# Substitutions in a minibinder against a HEPN domain

An arginine projecting from a helix, with leucines close by, marked the binding site on the SAV-6107-like HEPN domain-containing protein of a Micrococcales bacterium. All structures and binding outcomes here were computed, with no experimental measurements behind them.

Target sequence: MTAITLAARDVLRPPGVPGTALELIDRARHGLREAVDTADQDDRYVLAHLSALRSAAAVLAVRGRPTRRGSGRLNVWVVLPKIAPELGEWAAYFAAGAARRQAIEAGRSGVVSTRDADDLVRAATDFLDVVSTELGVLPIR

Starting 63-residue minibinder: MSKEKEKEYEKLEKKLEEIRNYLINEKGYSEEKADYVVFQLRLYYAAGILPPNFEVGKGSFIQ

The two are predicted to dock like this:
Amino acid sequence: MTAITLAARDVLRPPGVPGTALELIDRARHGLREAVDTADQDDRYVLAHLSALRSAAAVLAVRGRPTRRGSGRLNVWVVLPKIAPELGEWAAYFAAGAARRQAIEAGRSGVVSTRDADDLVRAATDFLDVVSTELGVLPIR
Amino acid sequence: MSKEKEKEYEKLEKKLEEIRNYLINEKGYSEEKADYVVFQLRLYYAAGILPPNFEVGKGSFIQ
Repeated sequence: MTAITLAARDVLRPPGVPGTALELIDRARHGLREAVDTADQDDRYVLAHLSALRSAAAVLAVRGRPTRRGSGRLNVWVVLPKIAPELGEWAAYFAAGAARRQAIEAGRSGVVSTRDADDLVRAATDFLDVVSTELGVLPIR
Repeated sequence: MSKEKEKEYEKLEKKLEEIRNYLINEKGYSEEKADYVVFQLRLYYAAGILPPNFEVGKGSFIQ
């Protein structure tokens, strides 16, 4: 499914949970499964952090409001607490981890400890569960 | 921000404007509906799913 076709499908659906949110949750879930199976702590951290980012973006897909004049880069961690104050501590936690994820993606190694990666996987898993519950998007067993 | 990232962002904004115009002019979307679709695409980009140089019209609009 192309990006434009997926987004157009979302606009044509009844109100509720758009297909964009479903895709983001699905991507987050698969990323966490991969993170659990990834031994390298830097790679595990990246996968978990991206999964959290996609979980947060799903909330924005459901609750966010489009603006024609949005000229800056969309920052999920800044917007999330504005539309979902109950997730503000989650937003702060994952925002603090973004620089390390970016450093790893830029090719640096040894950026995080095994404990850091394991803590992030645990946090991202808990966050996905909270988001899934709040949005009513639960996986089929 | 690097020059490569600035160019990447500029390409994204150009593609999103092209998509918005396509939805309005070719598919008959209202401005509000087109803005909603573009917002959804920004979420994909922000979540690291859409590459900034994705092709407009190559399967993106065929459906």

The binder met the target mainly through its second helix. Substitutions always refer to the binder, and each design was built on the running best.

## 1. M1W/K33T/Y44W/F61Y

Binder Y44, in helix 2, lay against target L6, T20 and E23, while M1, K33 and F61 touched target R73, V11 and I4, respectively. The design was a predicted regression from the start. W44 kept only target E23, the other new residues made no stable contact, and binder G48 lost its backbone hydrogen bond to target R54. Tryptophan may have been too bulky, although its effect was not isolated.

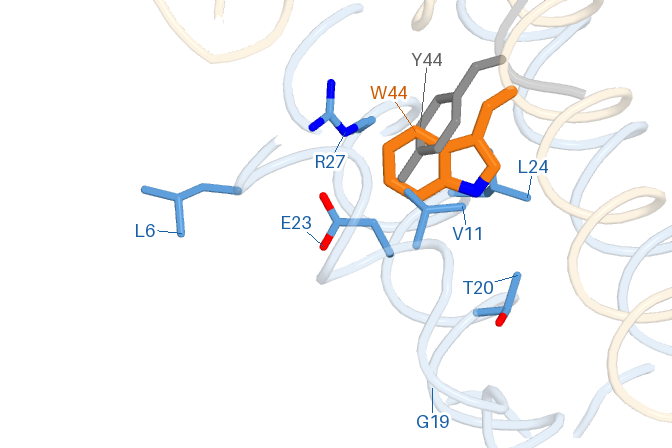
Y44W near target L6, T20 and E23, with the old side chain gray, the new one orange and target residues blue. Dashes in these pictures mark polar contacts in a single prediction; a bond that most other predictions lack is treated as absent in the text.

## 2. Y44D

The same tyrosine, covering target L6, T20 and E23, was replaced alone. Predicted binding was severely impaired, and the binder could not be placed reliably. A carboxylate probably suited neither the partly nonpolar surface nor the negative charge of target E23.

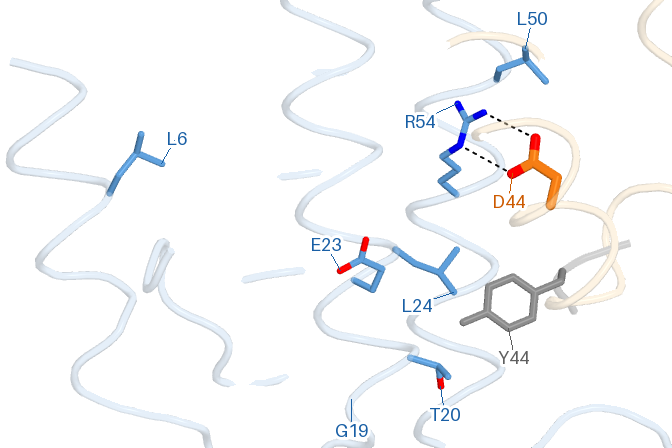
Y44D near target T20, E23 and L24.

## 3. D35W

Binder D35, in helix 2, rested against the target's loop residue R68. Given D35W, the model expected greatly diminished binding. No dependable complex emerged; plausibly, the large ring crowded the loop while removing a charge complementary to arginine.

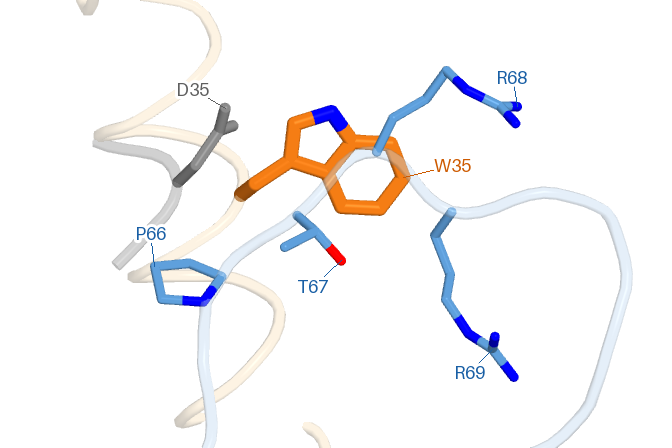
D35W beside target P66, T67, R68 and R69.

## 4. Y9K/D35N/L50I/S60N

Binder Y9 in helix 1 touched target R73, and D35 touched target R68. Among the binder's loop residues, L50 met target A3 and S60 grazed target T2 and I4. The set was a large predicted regression, leaving the binding geometry uncertain. Adding a lysine and removing an acid near target arginines may have been electrostatically unfavorable.

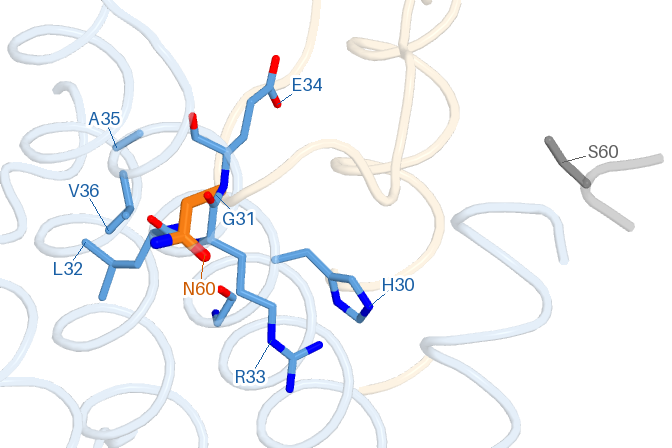
S60N overlaid on the earlier design's pose, with target residues R29 through V36.

## 5. L43F

Binder L43, in helix 2, sat among target L60, A61 and L74. Modelled binding under L43F was strongly impaired, with no trustworthy placement. Because phenylalanine is also hydrophobic, the likely problem was fitting a larger, rigid ring into this pocket.

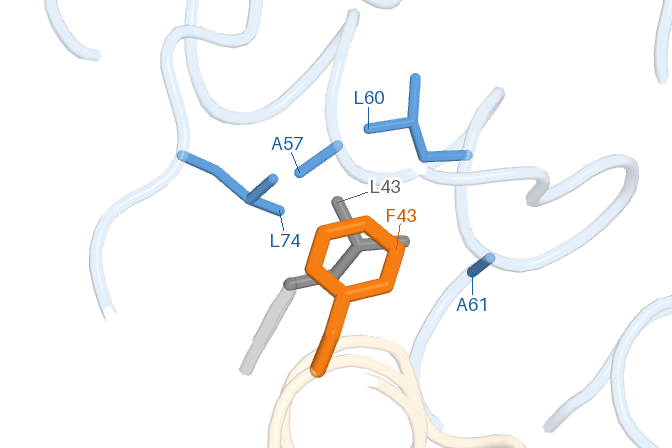
L43F among target A57, L60, A61 and L74.

## 6. E17W/R20W/F39W/A47D

In binder helix 1, E17 formed a salt bridge with target R68, which R20 touched despite their like charges. In helix 2, F39 lay on target G64 and P66, and A47 met target R54 through packing and a backbone hydrogen bond. The model expected diminished binding.

The binder adopted a different pose, with W17 and W20 disengaged. W39 added target L60 and L74, hydrogen bonding to the former's backbone, and D47 formed salt bridges with target R27 and R54. These gains apparently failed to offset the rearrangement.

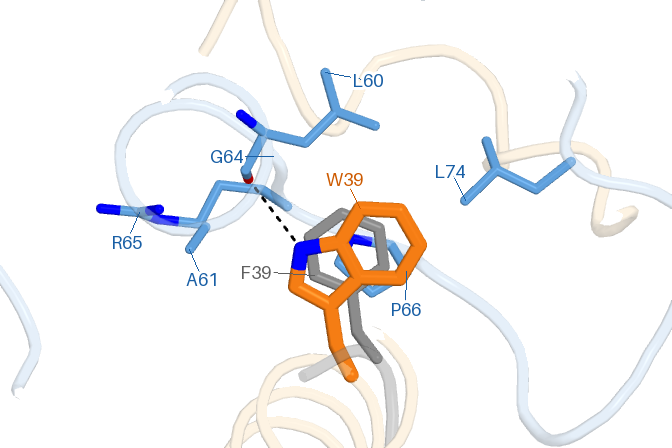
F39W near target L60, G64, P66 and L74.

## 7. Y29F/D35Q/Y44A/F61N

Binder loop residues Y29 and F61 grazed target A8 and touched target I4, respectively; D35 met target R68, and Y44 covered target L6, T20 and E23. The prediction showed essentially no change from the running best, which was retained.

A44 and N61 held no stable contacts, Q35 brushed target P66, and binder A46 left target L74. New contacts may have compensated: F29 with target V11, binder Q40 with target A61, and binder I49 with target L24. An aromatic ring at position 44 thus appeared dispensable in this combination.

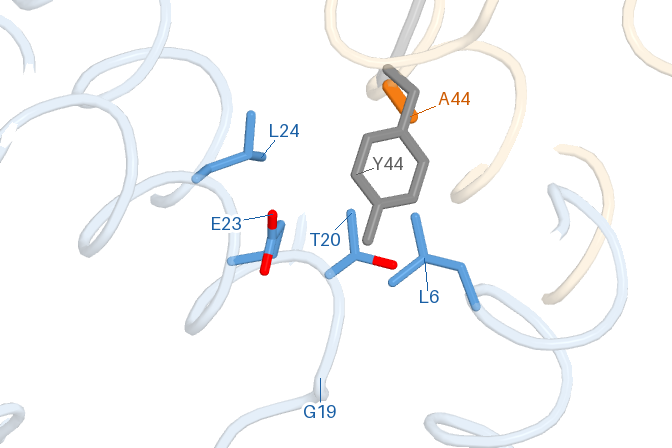
Y44A near target L6, T20, E23 and L24.

## 8. Y44L/G48E/I49V/G59I

Binder Y44 lay on target L6, T20 and E23. In the following loop, G48 made a backbone hydrogen bond to target R54, I49 touched target R27, and G59 skimmed target T2. Predicted binding was improved, and all four substitutions were carried forward.

In a shifted pose, L44 contacted target T20 and L24, and V49 met target R27 and R54. E48 kept the backbone bond, lay against target L50 and formed a salt bridge with target R101, though close to the like-charged target E105. Aliphatic packing and the new charge pair were both plausible contributors.

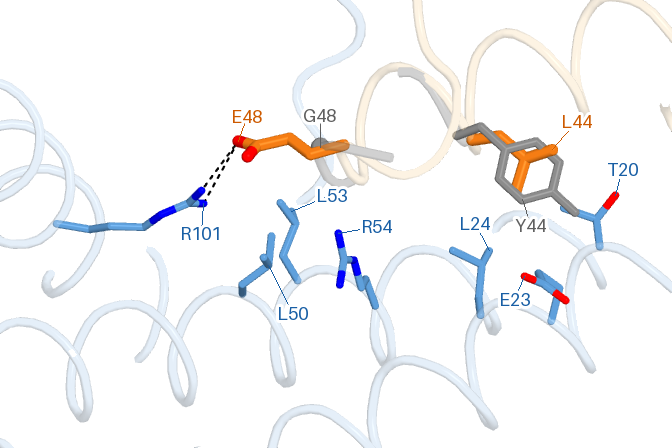
Y44L/G48E with target T20, L24, L50, R54 and R101.

## 9. I19S

Binder I19, in helix 1, had no persistent target contact in the running best. Given I19S, the model expected improved binding, and this design became the running best. S19 made no stable contact either, but the pose shifted: binder F61 settled onto target G19, T20 and E23, while binder Q40 left target A61. The effect was presumably indirect, as local contacts did not explain it.

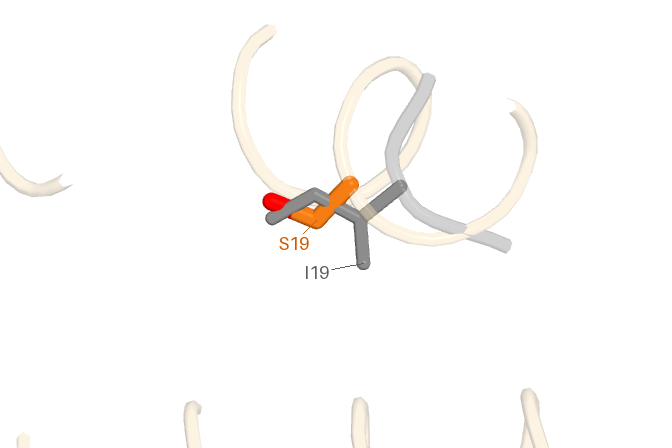
I19S, with no target residue near enough to draw.

## 10. E13R/R42N/F61Y/I62Q

Target G70 was grazed by binder E13 in helix 1 and contacted by R42 in helix 2. Binder F61 covered target G19, T20 and E23, and I62 brushed target T20. The design was a predicted regression from the running best.

N42 moved to target G72 and L74, while the other new residues lacked steady contacts. Losing the phenylalanine's packing may have outweighed the gains, which included binder L12 reaching target G72 and binder Q40 regaining target A61.

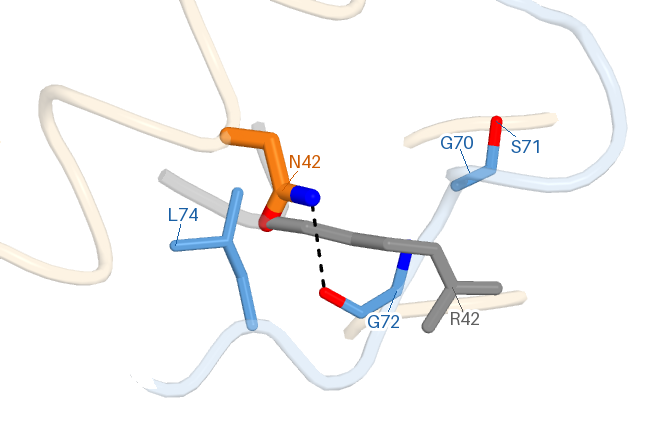
R42N beside target G70, S71, G72 and L74.

## 11. L44Q

Binder L44 rested on target T20 and L24. Computed binding under L44Q was severely impaired. Q44 kept only target T20, and binder F61 lost target G19 and E23, although binder Q40 regained target A61. Glutamine is similar to leucine in size, so its polarity was the likely liability, as with aspartate earlier.

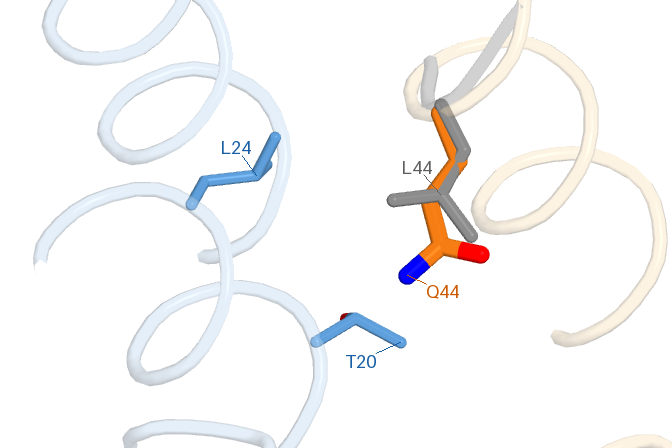
L44Q beside target T20 and L24.

## 12. A47L

Binder A47, at the end of helix 2, lay against target R54 and made a backbone hydrogen bond to it. The model expected greatly diminished binding and found no reliable arrangement. Leucine probably obstructed the close approach that a methyl group allowed.

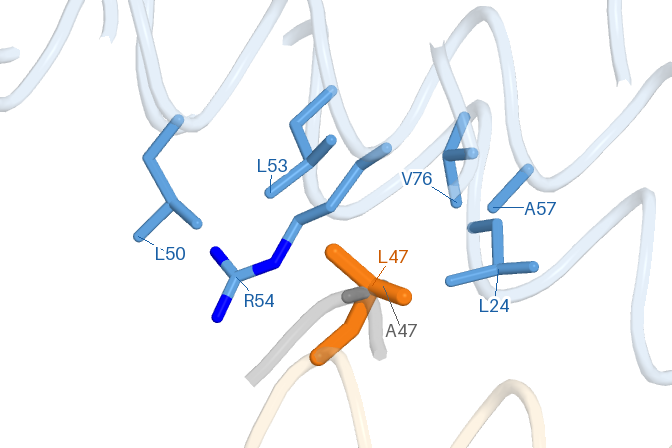
A47L among target L50, L53, R54 and A57.

## 13. Q40T/L43K/A47K/V49Q

Binder Q40 hydrogen bonded to target T20, L43 filled the pocket of target L60, A61 and L74, A47 met target R54, and V49 touched target R27 and R54. The set was a large predicted regression, without a credible complex. Burying one lysine in a nonpolar pocket and placing another beside arginine were both likely costs.

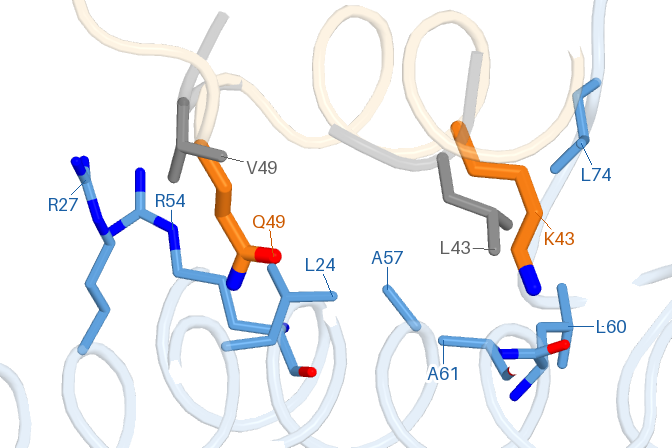
L43K/V49Q overlaid on the earlier design's pose, with target R27, R54, L60 and L74.

## 14. M1L/Y36R/F39M/L43K

Binder M1 grazed target R73. In helix 2, Y36 touched target P66, F39 lay along target G64, R65 and P66, and L43 occupied its pocket. Predicted binding was strongly impaired, and the placement was unresolved. L43K was again suspect, but removing both aromatic rings from the target loop could also have contributed.

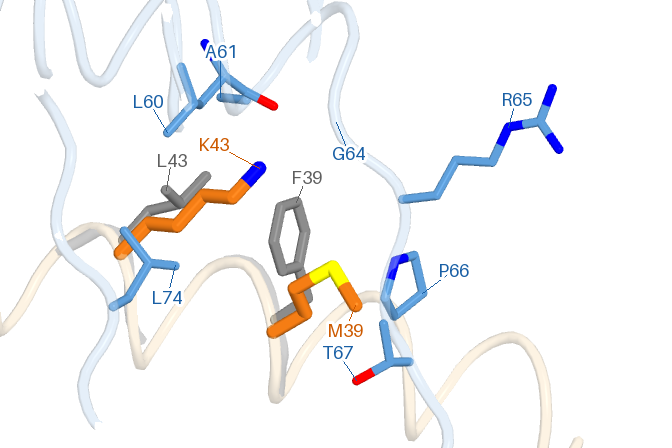
F39M/L43K overlaid on the earlier design's pose, with target L60, G64, P66 and L74.

## 15. E48G

Binder E48 touched target L50, bonded through the backbone to target R54, and paired with target R101 near E105. Given this reversion, the model expected diminished binding. G48 kept only the backbone bond, and binder R20 approached the like-charged target R69. This isolated a benefit from glutamate, probably through its salt bridge and packing.

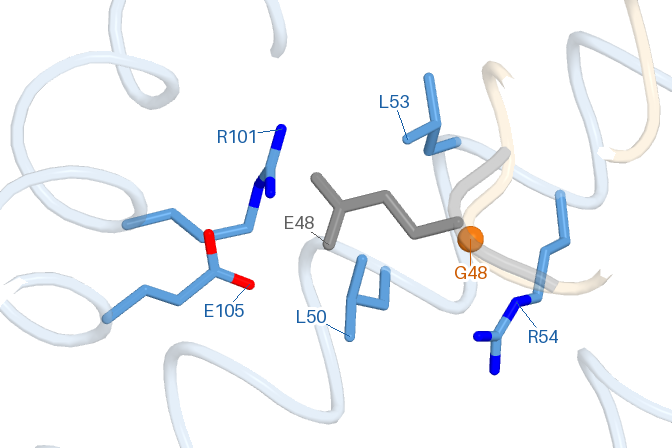
E48G near target L50, R54, R101 and E105.

## 16. E13K/R42W/A46Q/E48R

Binder E13 grazed and R42 touched target G70, A46 in helix 2 met target L74, and E48 paired with target R101. The design was a large predicted regression.

R48 formed a salt bridge with target E105 but faced the positive target R101. K13 had no stable contact, and Q46 only brushed target L53 and G72. W42 lay on target G72 and L74, while binder L43 lost the latter. Repulsion and disturbed pocket packing may both have mattered.

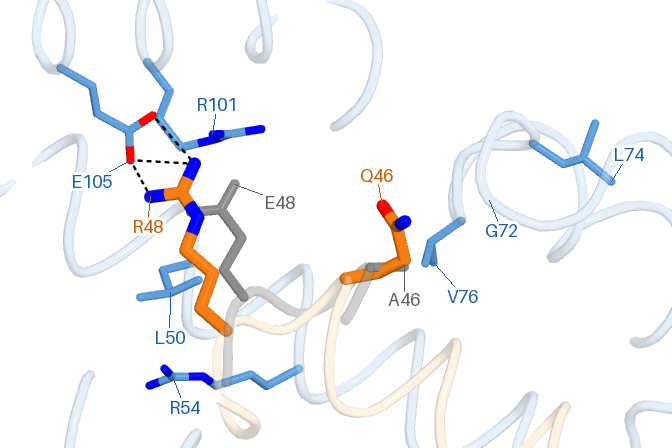
A46Q/E48R with target R54, L74, R101 and E105.

## 17. E13W/Y36V/R42K/E48A

Binder E13 and R42 lay by target G70, Y36 touched target P66, and E48 engaged target L50, R54 and R101. Modelled binding was severely impaired. In a different pose, A48 merely skimmed target R27 and R54, and the other new residues held no lasting contacts. Support was probably lost at both ends of helix 2.

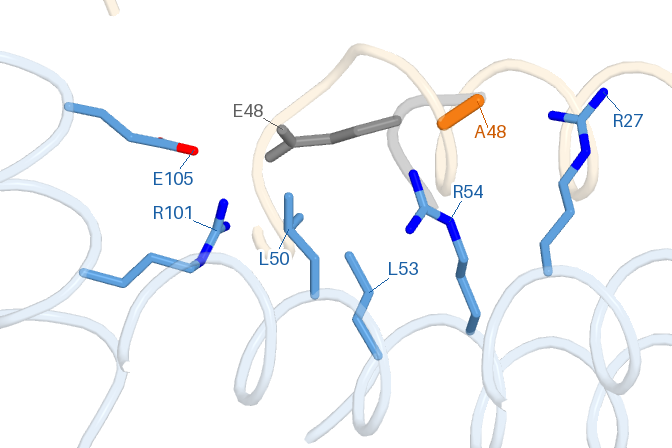
E48A near target R27, L50, R54 and R101.

## What the predictions favored

Design 9 was the overall best, carrying I19S/Y44L/G48E/I49V/G59I. Its predicted binding was far better than the start's, and its interface was modelled with confidence.

Final sequence: MSKEKEKEYEKLEKKLEESRNYLINEKGYSEEKADYVVFQLRLLYAAEVLPPNFEVGKISFIQ

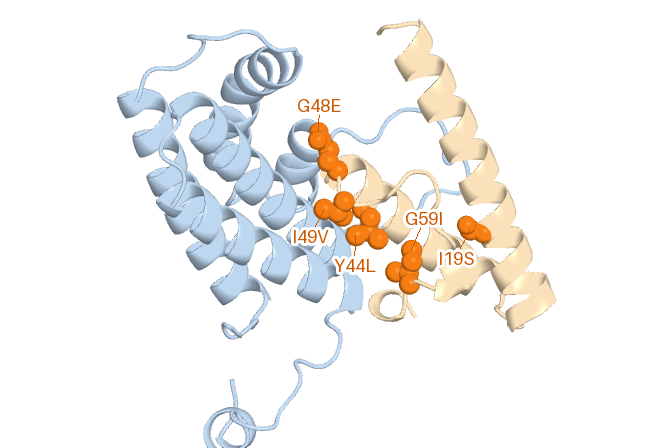
The final complex, with the target pale blue, the binder pale orange and side chains differing from the start as orange spheres.

The predictions favored compact nonpolar side chains on binder helix 2: L43 among target L60, A61 and L74, L44 against target T20 and L24, and a small A47 against target R54. Just beyond the helix, they favored an acidic E48 facing target R101. Serine at binder position 19 helped without a steady contact of its own.

Other parts of the modelled interface were less well isolated. Binder Y36 and F39 laid aromatic rings on the loop around target P66, F61 covered target G19, T20 and E23, and Y9 met target G72 and R73. Binder Q40 hydrogen bonded to target T20, and D35 formed a salt bridge with target R68.

The predictions disfavored added bulk at binder positions 35, 43 and 47, aspartate or glutamine at 44, and loss of the glutamate at 48. Combined substitutions also suggested avoiding positive charge in the hydrophobic pocket or beside the target's arginines.